# Antibody variants against a TusA-related sulfurtransferase

Target, a TusA-related sulfurtransferase from Bacillota: MAKIDVRGMSCPQPILMTKNAIKSNPQSIEVLVDDNTAKNNVSRFLKNSGYQLTIEDMDEEYLIRAKK

Starting antibody Fv, numbered sequentially along its heavy (H:) and light (L:) chains: VH: EVQLVESGGGLVQPGGSLRLSCAASGFTISSGDMNWVRQAPGKGLEWVGEIESEAGDSWTHYAESVKGRFTISRDDSKNSLYLQMNSLKTEDTAVYYCARIPWFPRRRASGDYNKDPWGQGTTVTVSS VL: DIVMTQTPLSLSVTPGQPASISCKSSQSLLNIISSRFLNWVLQKPGQSPQRLIYETSKRDSGVPDRFSGSGSGTDFTLKISRVEAEDVGVYYCMQVGSPPTFGQGTKLEIK

Predicted structure:
Amino acid sequence: MAKIDVRGMSCPQPILMTKNAIKSNPQSIEVLVDDNTAKNNVSRFLKNSGYQLTIEDMDEEYLIRAKK
Amino acid sequence: EVQLVESGGGLVQPGGSLRLSCAASGFTISSGDMNWVRQAPGKGLEWVGEIESEAGDSWTHYAESVKGRFTISRDDSKNSLYLQMNSLKTEDTAVYYCARIPWFPRRRASGDYNKDPWGQGTTVTVSS
Amino acid sequence: DIVMTQTPLSLSVTPGQPASISCKSSQSLLNIISSRFLNWVLQKPGQSPQRLIYETSKRDSGVPDRFSGSGSGTDFTLKISRVEAEDVGVYYCMQVGSPPTFGQGTKLEIK
């Protein structure tokens, strides 16, 4: 499992870091984001990479859980 | 007050089975991942495994030393965590702790998200 | 798995003097913002473990400000500016990545 904290980063860093983290083809990854744009962009990238997602809304922060 | 209380420890022979329970009070386990950690007599701490929240589909992850022999489960309606231990070995002798070990602090839960307790421990002895 | 190596394994300190504990990881603990995956845990004699420091440098609620954590990448340090009698116990560094792993522990005693 990979775990990535991308809070405080501006586009495109959240996607780039997520892309690097999945190069090892993990069965699961968690990505912690702090804005809606990052949430949407990272989620779409992970879905297009073959993951099934759940997103936990934590009041201004989001935890994206992705599993294959 | 935020508390975790383990139970179910005891003496068991090699090859035997034992089921540990962990009851939470003062917070709900439903919002987060839960962990088991053990400590052999006179030794340091060793992570045993975790179970993700129901939002994470209760996925489990285990240390290599216990994979295939131990099973973690949760019952959020009883605010409880369990560890089923099968094919026990003498090397499994330890105090077993349940714990809330987030990789990042959570902002809110019932009460304070930054209260990440460890239980008091329950002793498992595997001996002939 | 990431191996966490603590030094020293035992530490004897005169009350009021500083103490320092090193923790090194076998791999960088970088995600994107380094130093976020490291905690420090204290086990006092006869007690269960309790978290002191999370995210490398953030003190848990109720932890005295004489405790400070620092580091990044592979090298991390816990410092106690003035050791008091209640600080005795075993200190563990812990990375909370995947899977979580602990250092061997550092036993702090009063000289």
């Amino acid at each position: 499992m990979a775990k990535i904290d991308v809070r405080g980063m501006s586009c495109p860093q959240p996607i780039l870091m997520t892309k690097n983290a999945i190069k090892s083809n993990p069965q699961s990854i968690e990505v912690l984001v702090d804005d809606n744009t990052a949430k949407n962009n990272v989620s779409r990238f992970l879905k297009n990479s073959g993951y099934q997602l759940t997103i936990e809304d934590m009041d201004e922060e989001y935890l994206i859980r992705a599993k294959k | 007050e935020v508390q975790l209380v383990e139970s179910g420890g005891g003496l068991v022979q090699p090859g035997g089975s034992l089921r540990l329970s962990c009851a939470a009070s003062g917070f709900t386990i439903s919002s987060g991942d839960m962990n088991w950690v053990r400590q052999a007599p006179g030794k340091g701490l060793e992570w045993v495994g975790e179970i993700e929240s129901e939002a994470g589909d209760s996925w489990t992850h285990y240390a290599e030393s216990v994979k295939g022999r131990f099973t973690i489960s949760r019952d959020d309606s009883k605010n409880s965590l369990y560890l089923q231990m099968n094919s026990l070995k003498t090397e499994d002798t330890a105090v077993y702790y349940c714990a809330r070990i987030p990789w990042f602090p959570r902002r809110r839960a019932s009460g304070d998200y930054n209260k990440d307790p460890w239980g008091q421990g329950t002793t498992v002895t595997v001996s002939s | 798995d990431i191996v966490m190596t603590q030094t020293p394994l035992s530490l004897s300190v005169t009350p009021g003097q500083p103490a320092s504990i090193s923790c090194k990881s076998s791999q960088s603990l970088l995600n994107i913002i380094s130093s976020r995956f490291l905690n420090w845990v204290l086990q006092k004699p006869g007690q269960s473990p309790q978290r002191l420091i999370y995210e490398t440098s953030k003190r848990d609620s109720g932890v005295p400000d004489r405790f400070s954590g620092s580091g990044s990448g592979t090298d991390f340090t816990l410092k106690i500016s003035r050791v008091e009698a209640e600080d005795v116990g075993v200190y563990y560094c812990m990375q909370v990545g995947s899977p979580p792993t602990f250092g061997q522990g550092t036993k702090l005693e009063i000289k």

All structures and binding outcomes were predicted from computer models rather than measured.

## The heavy-chain loops and the target's strands

Introducing H:p.Trp103His was predicted to lower binding sharply. In the starting design, this CDR-H3 tryptophan lay against target Lys3, Ile4, Asp5 and Leu32 and hydrogen-bonded to Glu30. With histidine, the antibody could not be placed reliably. Histidine can also donate a hydrogen bond, so the missing ingredient was probably the broad, nonpolar face of the indole.

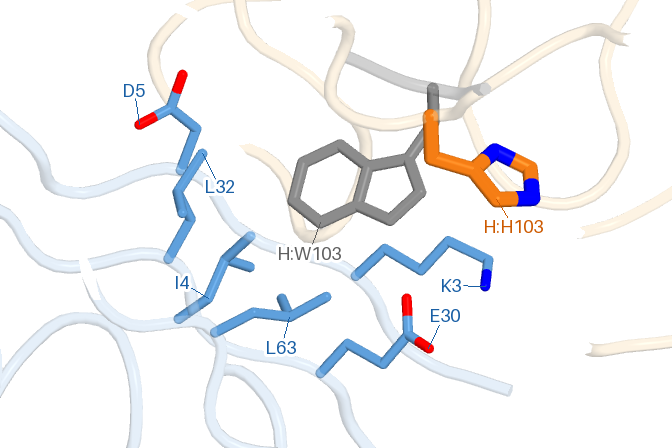
H:p.Trp103His is shown with the old side chain gray, the new one orange, and target Lys3, Ile4, Asp5, Glu30, Leu32 and Leu63 blue. Throughout, dashed lines are the polar contacts of just the one model drawn; the description keeps to bonds found in a majority of the models.

The variant combining H:p.Ala55Ser and L:p.Val96Asp was a far worse predicted binder than the start. The backbone of H:Ala55, in CDR-H2, had hydrogen-bonded to target Thr54, while L:Val96, in CDR-L3, had grazed target Lys3. No dependable arrangement emerged for the variant, and neither change could be blamed individually.

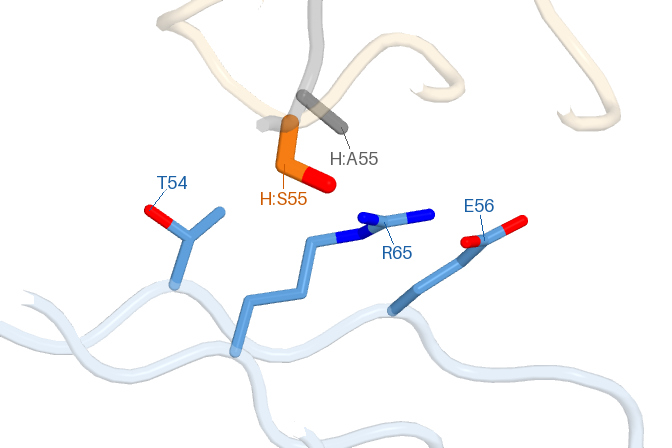
H:p.Ala55Ser is shown beside target Thr54, Glu56 and Arg65.

With H:p.Ser53Asn, the modelled complex bound more tightly than the starting one. Serine at this CDR-H2 position had scarcely reached target Arg65, whereas asparagine hydrogen-bonded to it. Packing also appeared between H:Glu52 and Arg65 and between H:Ala55 and target Glu56, and the L:Val96 backbone bonded to target Lys3. The longer amide probably supplied the reach that serine lacked. This variant became the best design so far.

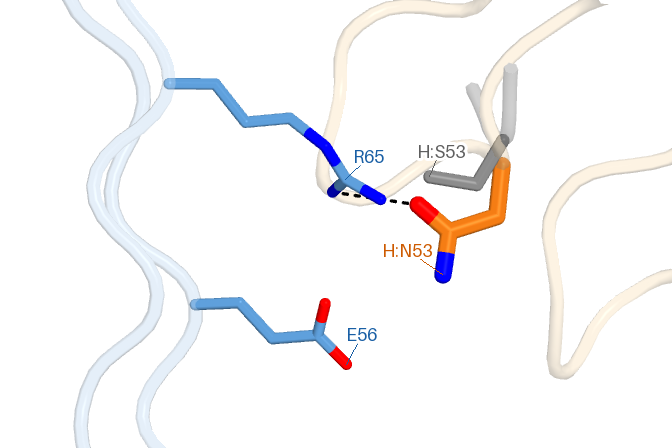
H:p.Ser53Asn is shown with target Glu56 and Arg65.

As a result of H:p.Ala55Tyr and H:p.Arg106Lys, predicted affinity fell steeply. The tyrosine still rested on target Glu56, and its backbone bonded to Thr54. The lysine, in CDR-H3, preserved arginine's salt bridge to target Glu56 and added packing against Met58. H:Glu52 stopped packing against target Arg65, but the contacts hardly explained so large a loss.

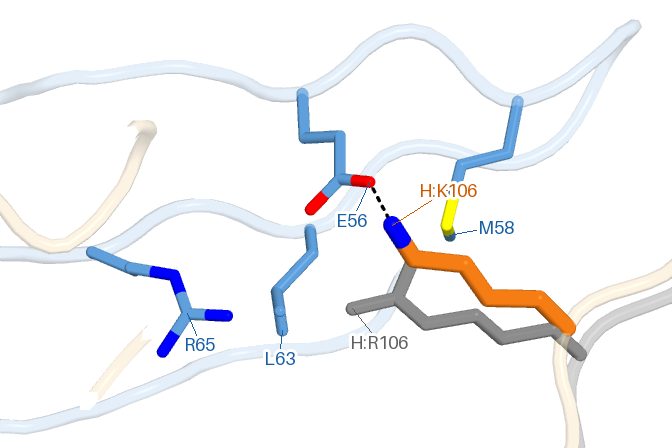
H:p.Arg106Lys is shown among target Glu56, Met58, Leu63 and Arg65.

Were the best design so far to take on H:p.Ala55Lys, the predicted result would be a large loss of binding. Alanine had sat against target Glu56, yet lysine formed no salt bridge or other lasting contact. The antibody shifted, gaining some contacts but losing the packing of H:Glu52 on target Arg65 and the bond from L:Val96 to Lys3. A long side chain seemingly fitted poorly here, even with an opposite charge nearby.

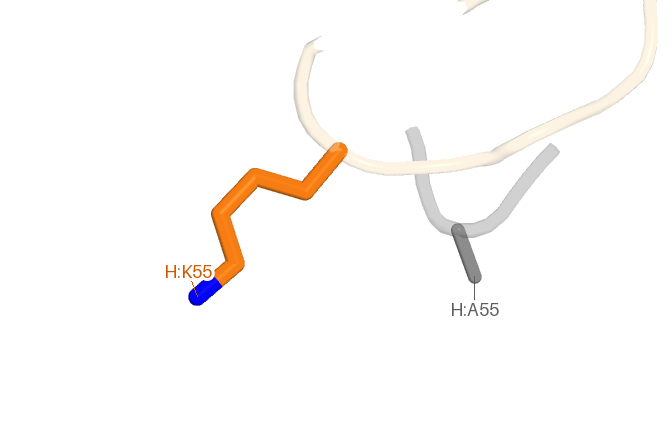
H:p.Ala55Lys is shown with the previous binder overlaid on the new pose.

## CDR-L1 and target Asp5

Predicted binding after L:p.Asn31Lys was on par with that of the best design so far. Both residues merely brushed target Asp5, so the added charge found no firm partner. A new hydrogen bond from the L:Gly97 backbone to target Lys3 brought no evident benefit, and the change was not kept.

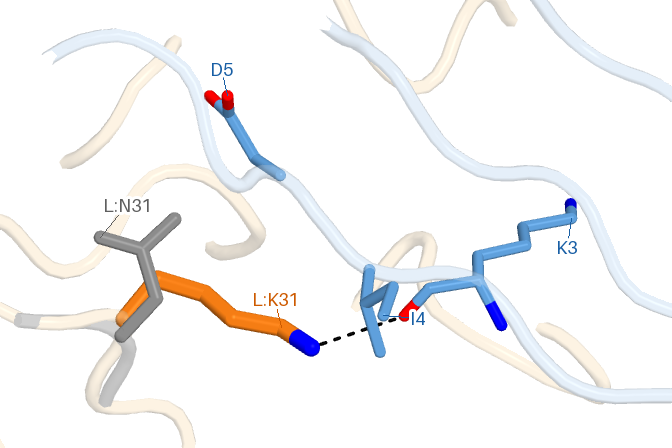
L:p.Asn31Lys is shown near target Lys3, Ile4 and Asp5.

Introducing L:p.Asn31Thr with L:p.Arg36Glu lowered predicted binding. L:Arg36 had formed a salt bridge with target Asp5, despite lying near the similarly charged Arg7. Glutamate gave up that bridge without pairing with Arg7, and threonine lost the faint contact with Asp5. The broken bridge was a plausible cause, although the changes were not tested separately.

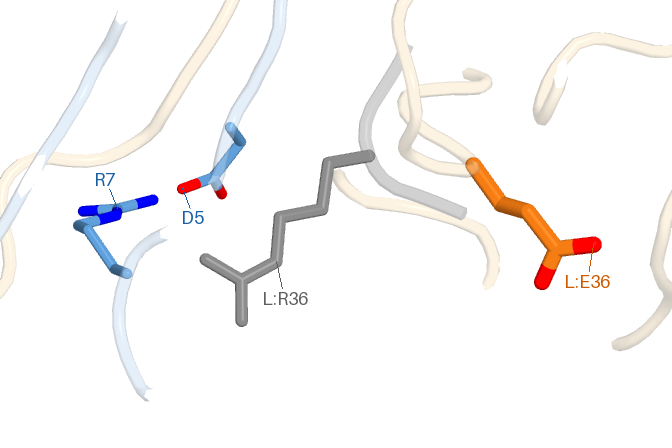
L:p.Arg36Glu is shown with target Asp5 and Arg7.

## The charges around target Arg65

The H:p.Glu52Asp variant was a worse predicted binder than the best design so far. This CDR-H2 glutamate had both packed against target Arg65 and formed a salt bridge with it. Aspartate did neither but remained near the negative target Glu30, and the bridge from H:Asp33 to Arg65 also disappeared. Shortening the acid by one methylene apparently removed the attraction while leaving the repulsion.

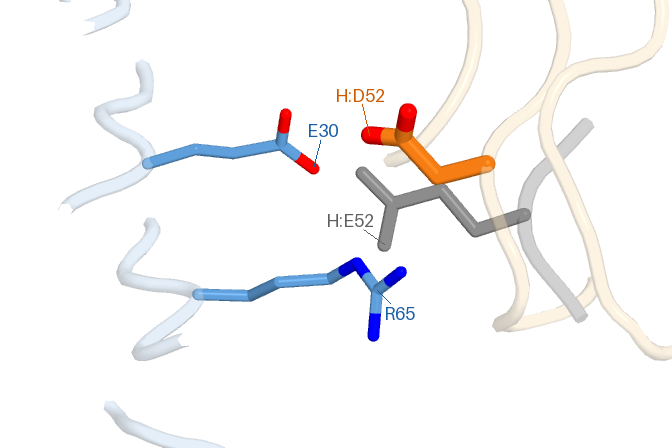
H:p.Glu52Asp is shown beside target Glu30 and Arg65.

The modelled complex carrying H:p.Asp33Asn and L:p.Val96Ile bound far less tightly than the best design so far. Neutral asparagine in CDR-H1 escaped the like charge of target Glu30 but surrendered the salt bridge to Arg65, against which H:Glu52 also ceased to pack. Isoleucine lost valine's backbone bond to target Lys3. Either change could have been responsible.

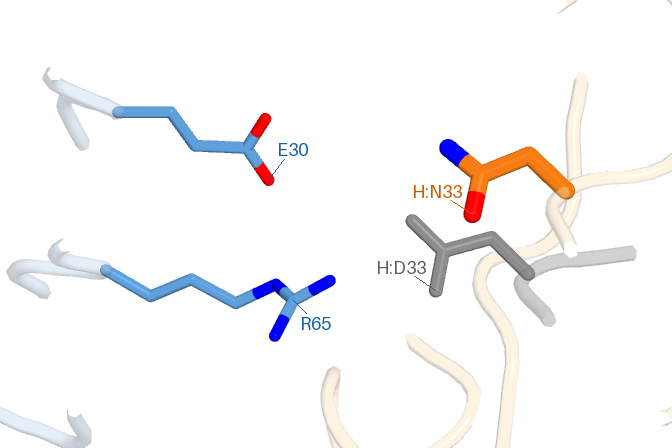
H:p.Asp33Asn is shown with target Glu30 and Arg65.

As a result of H:p.Arg106His, computed affinity decreased. Arginine had formed a salt bridge with target Glu56, while histidine held no stable contact. Being shorter and mostly uncharged, it probably could not replace that pairing. Neither removing a positive charge near target Arg65 nor gaining hydrogen bonds to Lys3 and Arg7 elsewhere made up the difference.

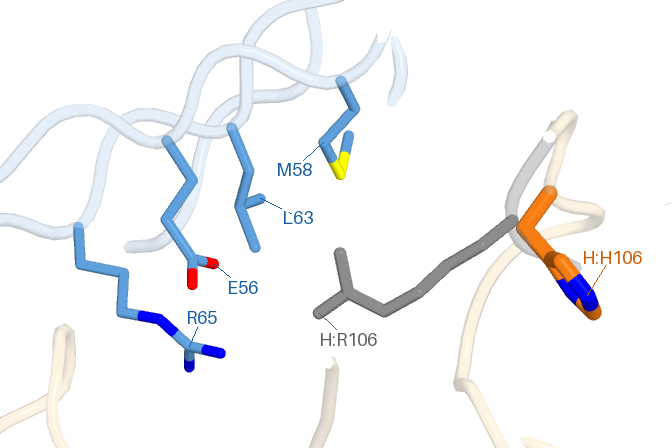
H:p.Arg106His is shown among target Glu56, Met58, Leu63 and Arg65.

## The target's chain ends and neighbouring strands

Were the best design so far to take on L:p.Pro99Leu, the predicted result would be improved binding. Both residues at this CDR-L3 position lay against target Met1, so the contacts did not explain the gain. Leucine may have fitted the nonpolar methionine more closely, or freed a backbone constrained by proline. The change was carried forward alongside H:p.Ser53Asn.

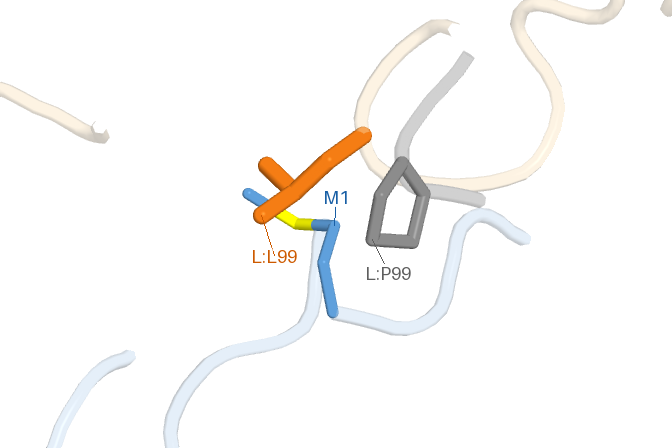
L:p.Pro99Leu is shown next to target Met1.

Predicted binding after H:p.Gly32Ser and H:p.Trp59Tyr was better than that of the best design so far. Neither glycine nor serine in CDR-H1 engaged the target. In CDR-H2, tryptophan had spread across target Thr54, Arg65, Ala66 and Lys67, whereas tyrosine rested on Lys67 alone, and H:Glu52 gained a salt bridge to that lysine. The smaller ring may have made room for this pairing, though an indirect effect of serine remained possible. Both changes were kept.

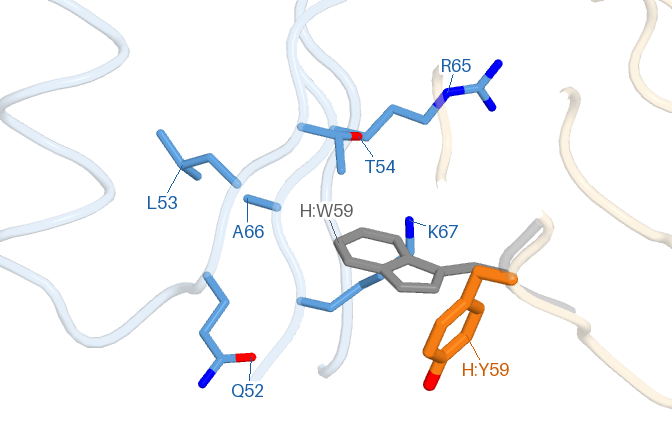
H:p.Trp59Tyr is shown with target residues including Thr54, Arg65, Ala66 and Lys67.

Introducing H:p.Asn53Ser with L:p.Gly97Tyr greatly lowered predicted binding. Returning to serine removed hydrogen bonds that by then reached both target Glu56 and Arg65. Arg65 also lost its bridge to H:Asp33 and its packing with H:Glu52. In CDR-L3, glycine had skimmed target Ala2 and Lys3, and tyrosine skimmed only Lys3. The loss agreed with asparagine's earlier benefit, but the bulky tyrosine could have contributed.

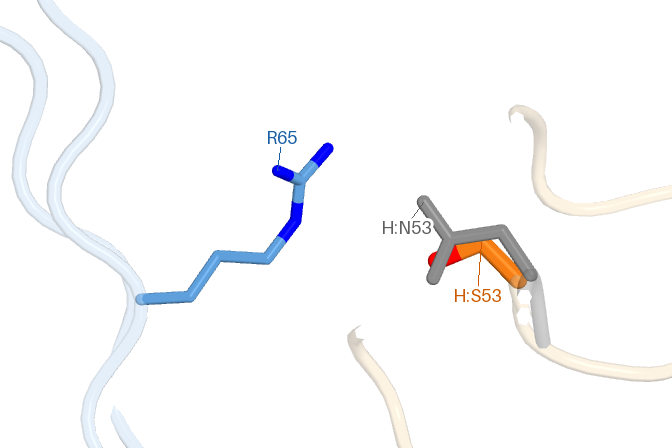
H:p.Asn53Ser is shown near target Arg65, with the previous binder overlaid on the new pose.

The variant with H:p.Tyr59Thr and H:p.Phe104Tyr was a far worse predicted binder than the best design so far. Threonine replaced ring packing against target Lys67 with a hydrogen bond. In CDR-H3, tyrosine covered target Leu32, Met58 and Leu63, as phenylalanine had. Elsewhere, H:Arg107 gained a salt bridge to target Glu61, while L:Ser98 lost its bond to Met1. The cost may have come from removing the ring beside Lys67, bringing a hydroxyl to a nonpolar patch, or both.

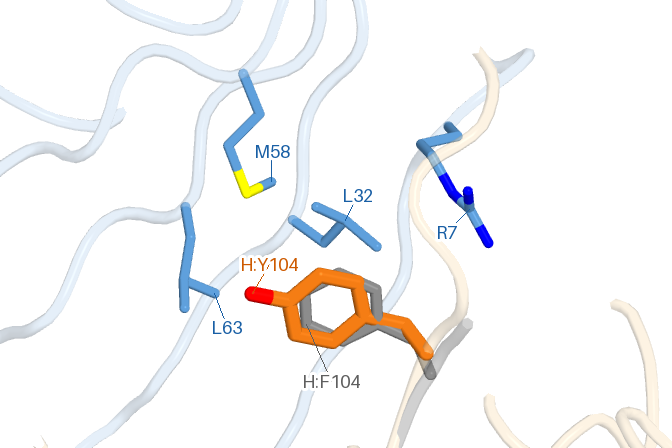
H:p.Phe104Tyr is shown among target Arg7, Leu32, Met58 and Leu63.

With L:p.Val96Tyr, the modelled complex bound much less tightly than the best design so far. The backbone hydrogen bond to target Lys3 survived, so the local contact offered no explanation. CDR-H3 gained contacts with target Arg7, Met58 and Glu61, but H:Trp103 no longer lay against Asp5. The large ring may have disturbed that loop indirectly.

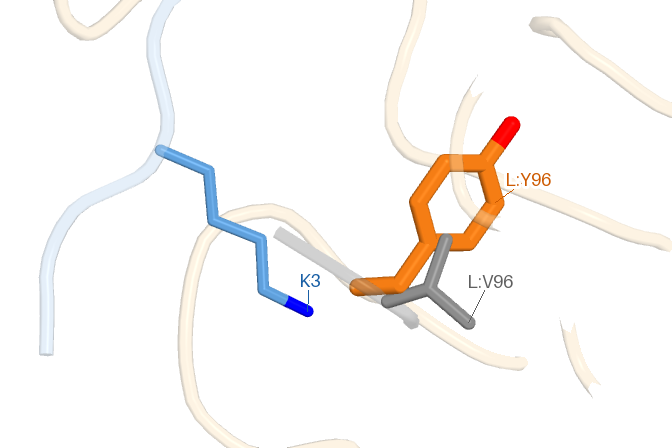
L:p.Val96Tyr is shown beside target Lys3.

## The whole interface

The best design overall carried H:p.Gly32Ser, H:p.Ser53Asn, H:p.Trp59Tyr and L:p.Pro99Leu. Its interface was modelled with confidence, and its predicted binding was far better than that of the start.

Final design: VH: EVQLVESGGGLVQPGGSLRLSCAASGFTISSSDMNWVRQAPGKGLEWVGEIENEAGDSYTHYAESVKGRFTISRDDSKNSLYLQMNSLKTEDTAVYYCARIPWFPRRRASGDYNKDPWGQGTTVTVSS VL: DIVMTQTPLSLSVTPGQPASISCKSSQSLLNIISSRFLNWVLQKPGQSPQRLIYETSKRDSGVPDRFSGSGSGTDFTLKISRVEAEDVGVYYCMQVGSLPTFGQGTKLEIK

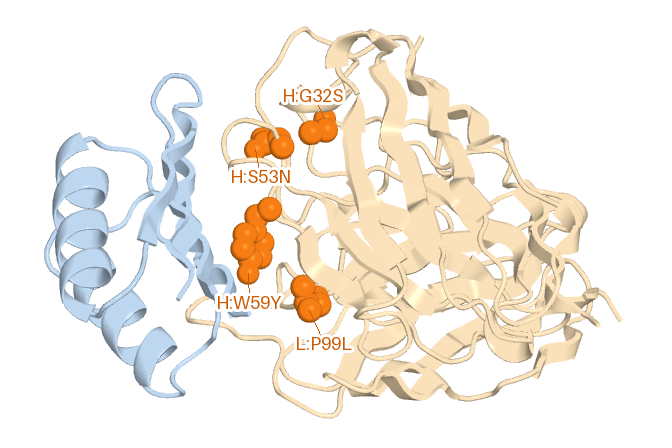
The final complex is shown with the target pale blue, the binder pale orange, and side chains that differ from the start as orange spheres.

The predictions favored an aromatic centre, with H:Trp103 across target Lys3, Ile4, Asp5 and Leu32, and H:Phe104 on Leu32, Met58 and Leu63. Around target Arg65 they favored acids and amides with sufficient reach: H:Asp33, H:Glu52 and H:Asn53. Long basic side chains, H:Arg106 and L:Arg36, paired with target Glu56 and Asp5, respectively. At the target's ends, nonpolar L:Leu99 suited Met1, and H:Tyr59, favored together with H:Ser32, covered Lys67.

The predictions argued against shortening H:Glu52, putting histidine in place of H:Trp103 or H:Arg106, and replacing compact H:Ala55 or L:Val96 with much larger residues. Support for keeping H:Asp33, H:Phe104 and L:Arg36 was less direct, because each was altered only alongside another change.